Side-chain substitutions in a minibinder against a discoidin domain-containing protein

The binder covers a surface made mostly of loops on a discoidin domain-containing protein from Planctomycetota. Acidic side chains are spread across this patch, interspersed with isoleucines, prolines and glycines.

Target sequence: MRRGTCLTTFGLMTAMLVGLAQAQEGLKPIEIKLPKPVFIGTPKNIPPGTTVEKETGKPRPPFMAPEGTTNVAAKKPVTSSCQEPIIGDLELVTDGDKEATDGSYVELPPGLQHVQLDLKADYSIYAIVVWHYHMDPRVYRDVVVQVADDADFISNVRTLFNNDHDNSAGLGIGKEREYFDTYEGRLIDAKGIKTRYVRLYSKGSTANDRNHYIEVEVYGKPTK

Starting binder, 64 residues: MPPFELRGREVRNAEELREFLERRIAVAHKYGRSFTPKDMRRFRAAARKFGAEEELAYLFERAQ

Backbone model:
Amino acid sequence: MRRGTCLTTFGLMTAMLVGLAQAQEGLKPIEIKLPKPVFIGTPKNIPPGTTVEKETGKPRPPFMAPEGTTNVAAKKPVTSSCQEPIIGDLELVTDGDKEATDGSYVELPPGLQHVQLDLKADYSIYAIVVWHYHMDPRVYRDVVVQVADDADFISNVRTLFNNDHDNSAGLGIGKEREYFDTYEGRLIDAKGIKTRYVRLYSKGSTANDRNHYIEVEVYGKPTK
Amino acid sequence: MPPFELRGREVRNAEELREFLERRIAVAHKYGRSFTPKDMRRFRAAARKFGAEEELAYLFERAQ
Repeated sequence: MRRGTCLTTFGLMTAMLVGLAQAQEGLKPIEIKLPKPVFIGTPKNIPPGTTVEKETGKPRPPFMAPEGTTNVAAKKPVTSSCQEPIIGDLELVTDGDKEATDGSYVELPPGLQHVQLDLKADYSIYAIVVWHYHMDPRVYRDVVVQVADDADFISNVRTLFNNDHDNSAGLGIGKEREYFDTYEGRLIDAKGIKTRYVRLYSKGSTANDRNHYIEVEVYGKPTK
Repeated sequence: MPPFELRGREVRNAEELREFLERRIAVAHKYGRSFTPKDMRRFRAAARKFGAEEELAYLFERAQ
């Protein structure tokens, strides 16, 4: 009889092995609450030579982070290079609404713009997830994501992501690929860096020269 | 009446709300936009909080 001998032992060993590996390393998948999937078609007007991240047609793999990691950006203060958005208000960047309905997004003027999050405390951050405007087929170039110890971005500035290949933002030449914004958002590995301030720079998209942010989430844990 | 705060700006009464709305309308119109449904809900709620919903109705009509 195969019942109760093979299946029970295999199931228990498999569950224990997975649980032991996660407990020993202390890593668990972060739980990102995704907006509804949207069919956005094929991106158009992509300049020749653009090195867009490959679309796999598959969900993003789980991102592993220490147990107890949560979105520490929720409802945190947001400042910007532009205090008068064309659409929305800066608080929409951290308000938890990723559906982009009813104008639930921020539109900033043309040119290099940034949004900045004040997490209000130091955190060890493991992932930053940004949704620009995932309702349209857009490719984002000239994105730079930085962290710093002060609100003015003078002390201990570290770059976590930079796909600005020609340094048009003046923040250094980046080597990250341009990306297609989808309902899953763009996840940036923050590698457990300690920070209070997170700043995201952008300079338009393939759609137009304006800057869009639906939501930014920061997955972290308190430091000490 | 408690202040209505919009991202580091305190709006404390109907007159400050009027000034805020006039600036936001001007910015929106400069870029060929109007108030979104979400903005309309938030700003109307502020007007109700200050008892100024009828007083400011002309701005909400203009913002659409």

At the center of the site lies a target loop running from Q83 to D89, followed by a short helix, L90 to L92. Target residues D102, G103, E107, P109, P110 and R210 complete the patch. The binder meets it with two helices, the loop between them, and a loop and strand near its N-terminus. Each candidate is compared with the parent sequence, meaning the best design so far. All structures and outcomes described here are computed predictions, and none has been checked by experiment.

The first candidate, P37N, is a poorer predicted binder than the starting design. In the parent sequence, P37 of the binder's second helix rests against target D102. The variant cannot be placed reliably on the target, so no new contacts are available to explain the result. Proline stays.

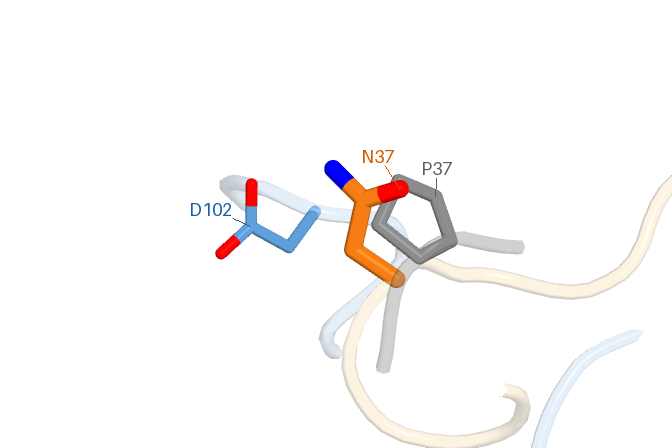
P37N beside target D102, with the variant laid onto the parent's pose; in close-ups the old side chain is gray, the new one orange and target residues blue. Only one of the repeated predictions is pictured each time, with dashes for its possible hydrogen bonds; only those that persist from model to model count as bonds in the text.

D39M, in the same helix, is predicted to strengthen binding greatly. The aspartate sits near target D89, bringing two negative charges together, whereas methionine is neutral and lies against target I87 and G88. Binder R24, V27 and Y31 also gain contacts with target E84, I86 and P110, respectively. Relief of repulsion and added nonpolar packing probably both contribute. D39M enters the parent sequence.

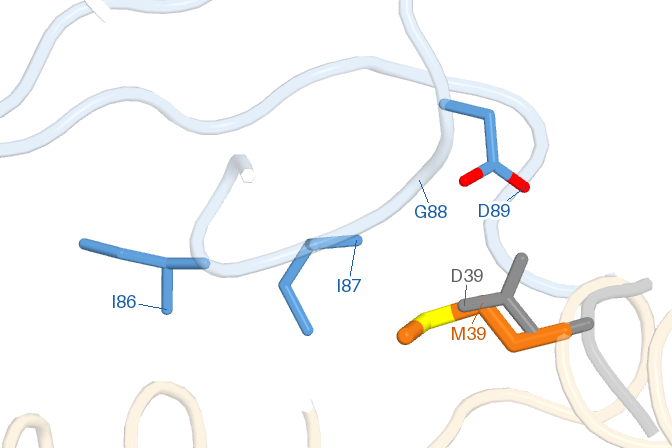
D39M with target I86, I87, G88 and D89.

The calculation strongly disfavors R42N. This second-helix arginine forms salt bridges with target D89 and E91, and without it no dependable bound arrangement emerges. Asparagine is shorter and uncharged, so it presumably lacks both the reach and the attraction needed at this acidic pair. R42 is retained.

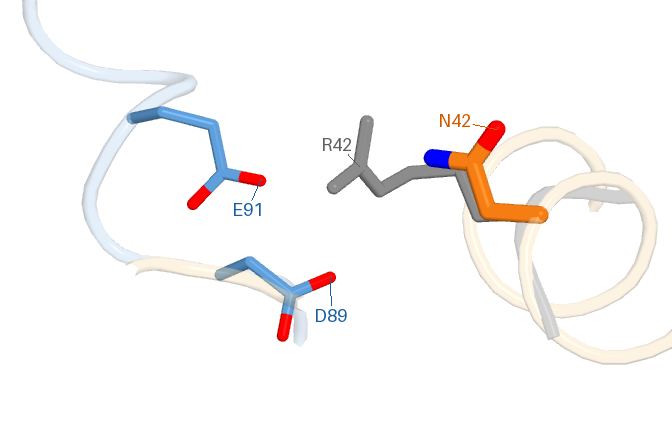
R42N near target D89 and E91, with the variant superimposed on the parent's pose.

The double substitution M39Q/R41K is expected to hurt considerably. Glutamine hydrogen-bonds to the backbone of target G88 but gives up methionine's packing against I87. Further along the second helix, lysine keeps the charge of R41 but not its salt bridge to target D102. Other binder residues lose contacts with target I86, I87 and P110. Either substitution could be responsible, and neither is kept.

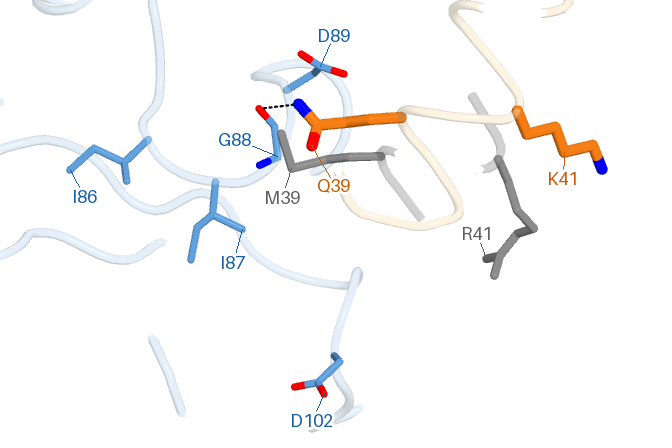
M39Q/R41K with target I86 through D89 and D102.

K38Y/F43Y yields a better predicted binder. At position 38 of the second helix, the lysine's salt bridges to target D95 and D97 disappear, as does its contact with S104. The tyrosine still lies against L92 and D102, and it adds packing against G103 and a hydrogen bond to D89. At position 43, tyrosine preserves phenylalanine's contact with D89 and also hydrogen-bonds to it. A ring bearing a hydroxyl can both cover a surface and donate to a carboxylate, which may explain the gain, although this comparison cannot divide the credit. Both tyrosines are carried forward.

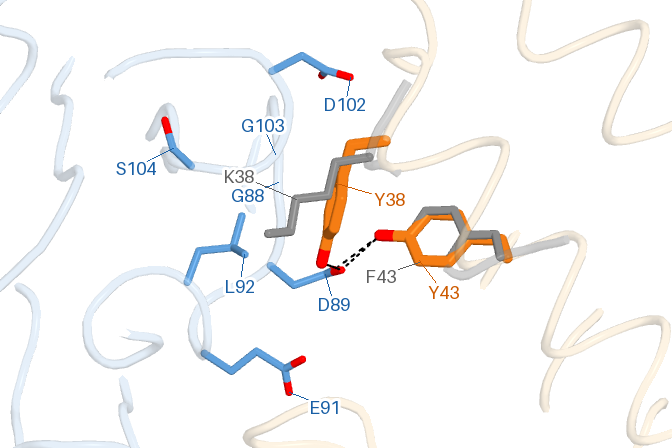
K38Y/F43Y among target G88, D89, E91, L92 and D102 through S104.

P37S leaves predicted binding essentially unchanged. Serine only grazes target D102, where proline rests against it, and the salt bridge from binder R41 to D102 is lost. The proline ring therefore seems dispensable in this background, so its loss alone is a doubtful explanation for the earlier asparagine result. The parent sequence keeps P37.

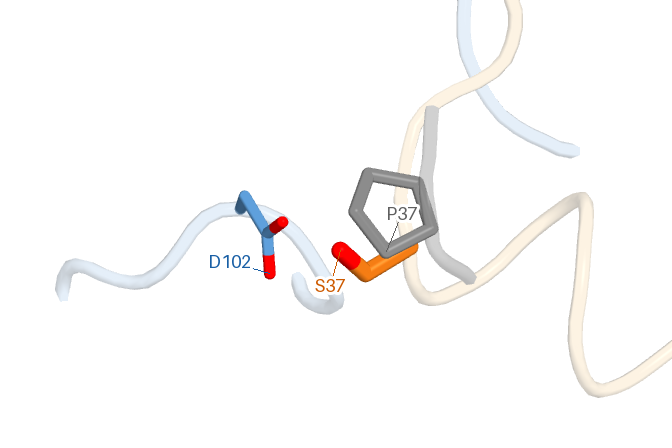
P37S next to target D102.

Combining that substitution with a reversion, P37S/Y43F, is predicted to weaken binding sharply. The candidate has no well-defined position on the target. Because P37S alone is tolerated, suspicion falls on Y43F, which removes the hydroxyl that hydrogen-bonds to target D89. An effect that requires both substitutions remains possible, and the pair is set aside.

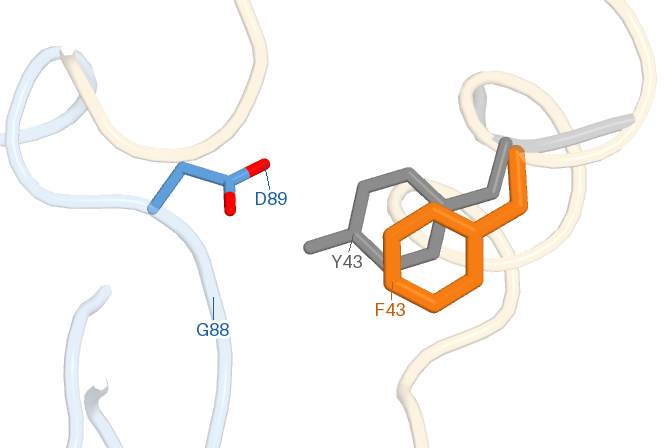
Y43F beside target G88 and D89, with the variant laid onto the parent's pose.

R7N, in the binder's N-terminal loop, is favored by the calculation. Arginine makes a salt bridge with target E91. Asparagine gives this up but hydrogen-bonds to the backbone of target Q83 and L90 and touches D89. The backbone hydrogen bond from position 7 to E91 persists, and binder G8 now makes one too. The shorter amide apparently lets the loop settle closer, so even on an acidic surface fit can outweigh charge. N7 joins the parent sequence.

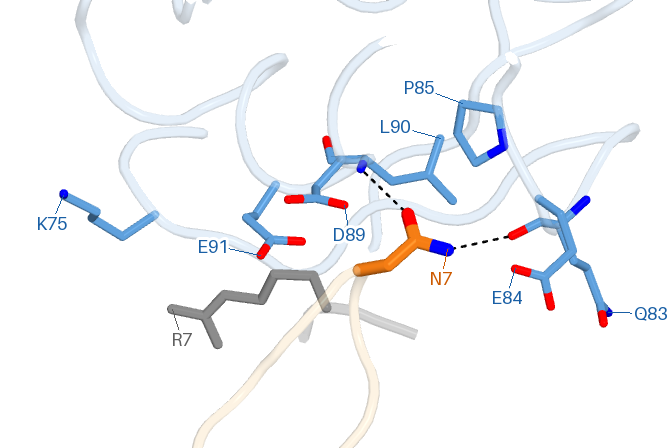
R7N with target residues including Q83, D89, L90 and E91.

M39I is expected neither to help nor to hurt. Isoleucine keeps the contact with target G88 and loses that with I87, while small changes elsewhere run in both directions: binder R33 comes against I87, for example, as binder T36 leaves it. Position 39 seems to accept nonpolar side chains of different shapes. Methionine remains.

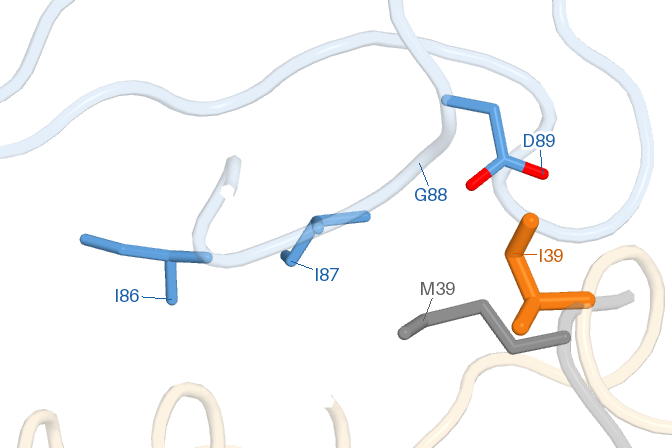
M39I alongside target I86 through D89.

R24T, in the first helix, gives a far poorer predicted binder. The arginine lies along target E84 and P85, hydrogen-bonds to the backbone of P85 and G88, and forms a salt bridge with D89. Threonine makes no lasting contact. The binder shifts, losing hydrogen bonds from its N7 to target Q83 and from its T36 and Y38 to target D102. R24 thus appears to anchor the whole arrangement, and it is kept.

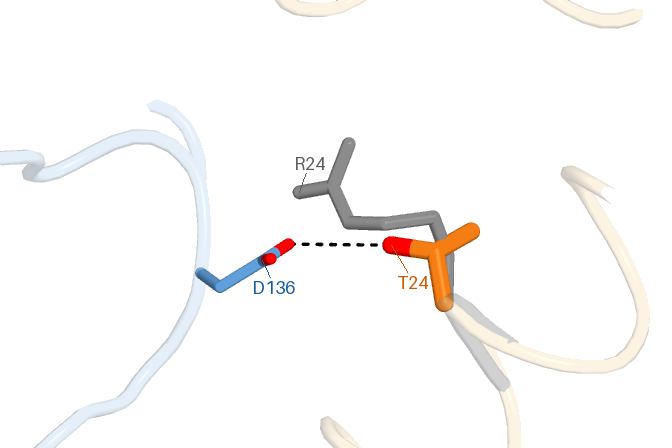
R24T with target D136, the parent binder laid onto the variant's pose.

The calculation is indifferent to R9H. In the binder's second strand, R9 forms a salt bridge with target E84, which histidine scarcely reaches. Binder R23 also pairs with E84, perhaps making the lost interaction redundant. The parent sequence is unchanged.

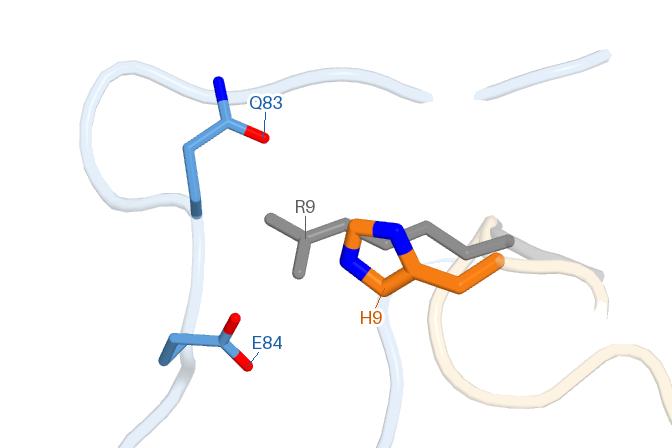
R9H near target Q83 and E84.

Y31D is predicted to weaken binding. This first-helix tyrosine covers target I86, P109 and P110, and its backbone hydrogen-bonds to R210. Aspartate still touches I86 and gains a salt bridge with R210, but it leaves the prolines and brings a negative charge near target E107. Lost packing and repulsion probably outweigh the new ion pair, and Y31 stays.

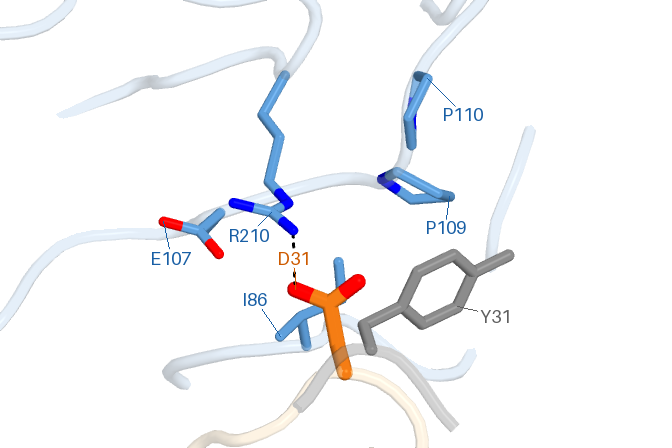
Y31D with target I86, E107, P109, P110 and R210.

N7M/T36Y, which alters two binder loops, is disfavored. Methionine lies against target P85, D89 and E91 but cannot make asparagine's hydrogen bonds to the backbone of Q83 and L90. Tyrosine at position 36 keeps the contact with target I87 and reaches G103 and Y105, but threonine's hydrogen bond to D102 is gone. Both substitutions trade hydrogen bonds for packing, and their separate costs are unknown. Neither is adopted.

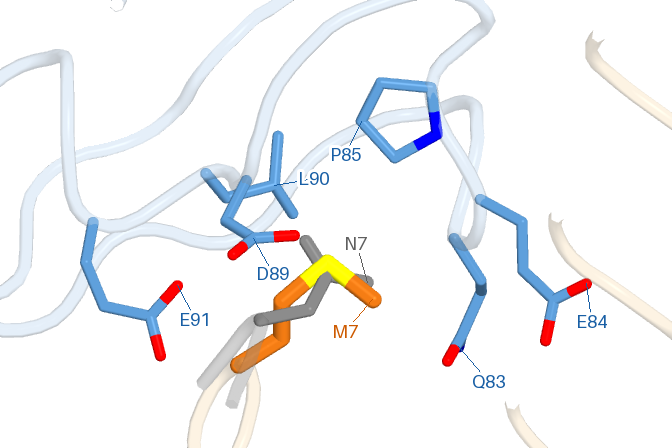
N7M among target Q83 through P85 and D89 through E91.

N7R/H29Q is expected to hurt. The restored arginine holds no stable contact, so asparagine's hydrogen bonds are lost, along with the one from binder G8 to target E91. Position 29, in the first helix, does not engage the target as either histidine or glutamine. Given the earlier R7N result, the reversion is the likelier cause, though an indirect effect of H29Q is not excluded. N7 and H29 remain.

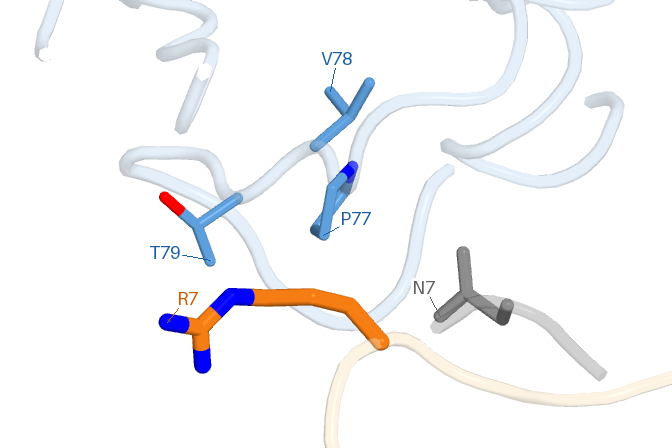
N7R with target P77, V78 and T79, the parent binder laid onto the variant's pose.

The charge reversal R24E is predicted to weaken binding severely. No trustworthy complex is obtained, so the explanation must be inferred from the parent sequence. Glutamate cannot donate arginine's hydrogen bonds to the backbone of target P85 and G88, and it would face E84 and D89 with a like charge. Since neutral threonine also fares badly, losing the arginine may be enough to account for the result.

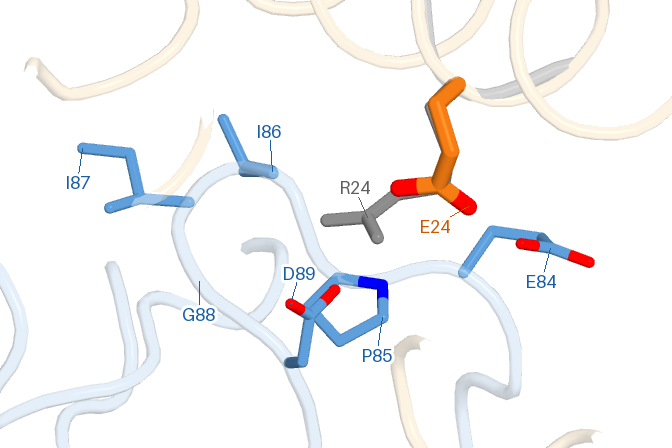
R24E against target E84 through D89, with the variant superimposed on the parent's pose.

The best design of the series carries R7N/K38Y/D39M/F43Y. It is a far better predicted binder than the starting sequence, and its interface is modelled with confidence.

Final sequence: MPPFELNGREVRNAEELREFLERRIAVAHKYGRSFTPYMMRRYRAAARKFGAEEELAYLFERAQ

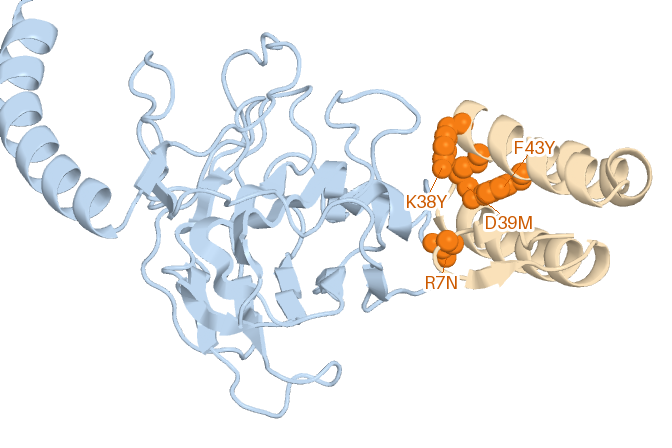
The whole final complex, with the target pale blue, the binder pale orange and the side chains that differ from the start as orange spheres.

For this target, the predictions favor a binder that surrounds target D89 with positive charges and hydrogen-bond donors: arginines at binder positions 24 and 42 and tyrosines at 38 and 43, the evidence being firmer for 43 than for 38. They also favor a nonpolar residue such as methionine or isoleucine at 39, over target G88, a tyrosine at 31 against target I86, P109 and P110, and an asparagine at 7 that hydrogen-bonds to the target backbone. Binder position 9 tolerates histidine, and position 37 tolerates serine, although asparagine there is disfavored. The calculations argue against acidic residues at 24, 31 or 39, against short neutral replacements for R24 or R42, and against assuming that a salt bridge is always worth more than a closely fitting neutral side chain.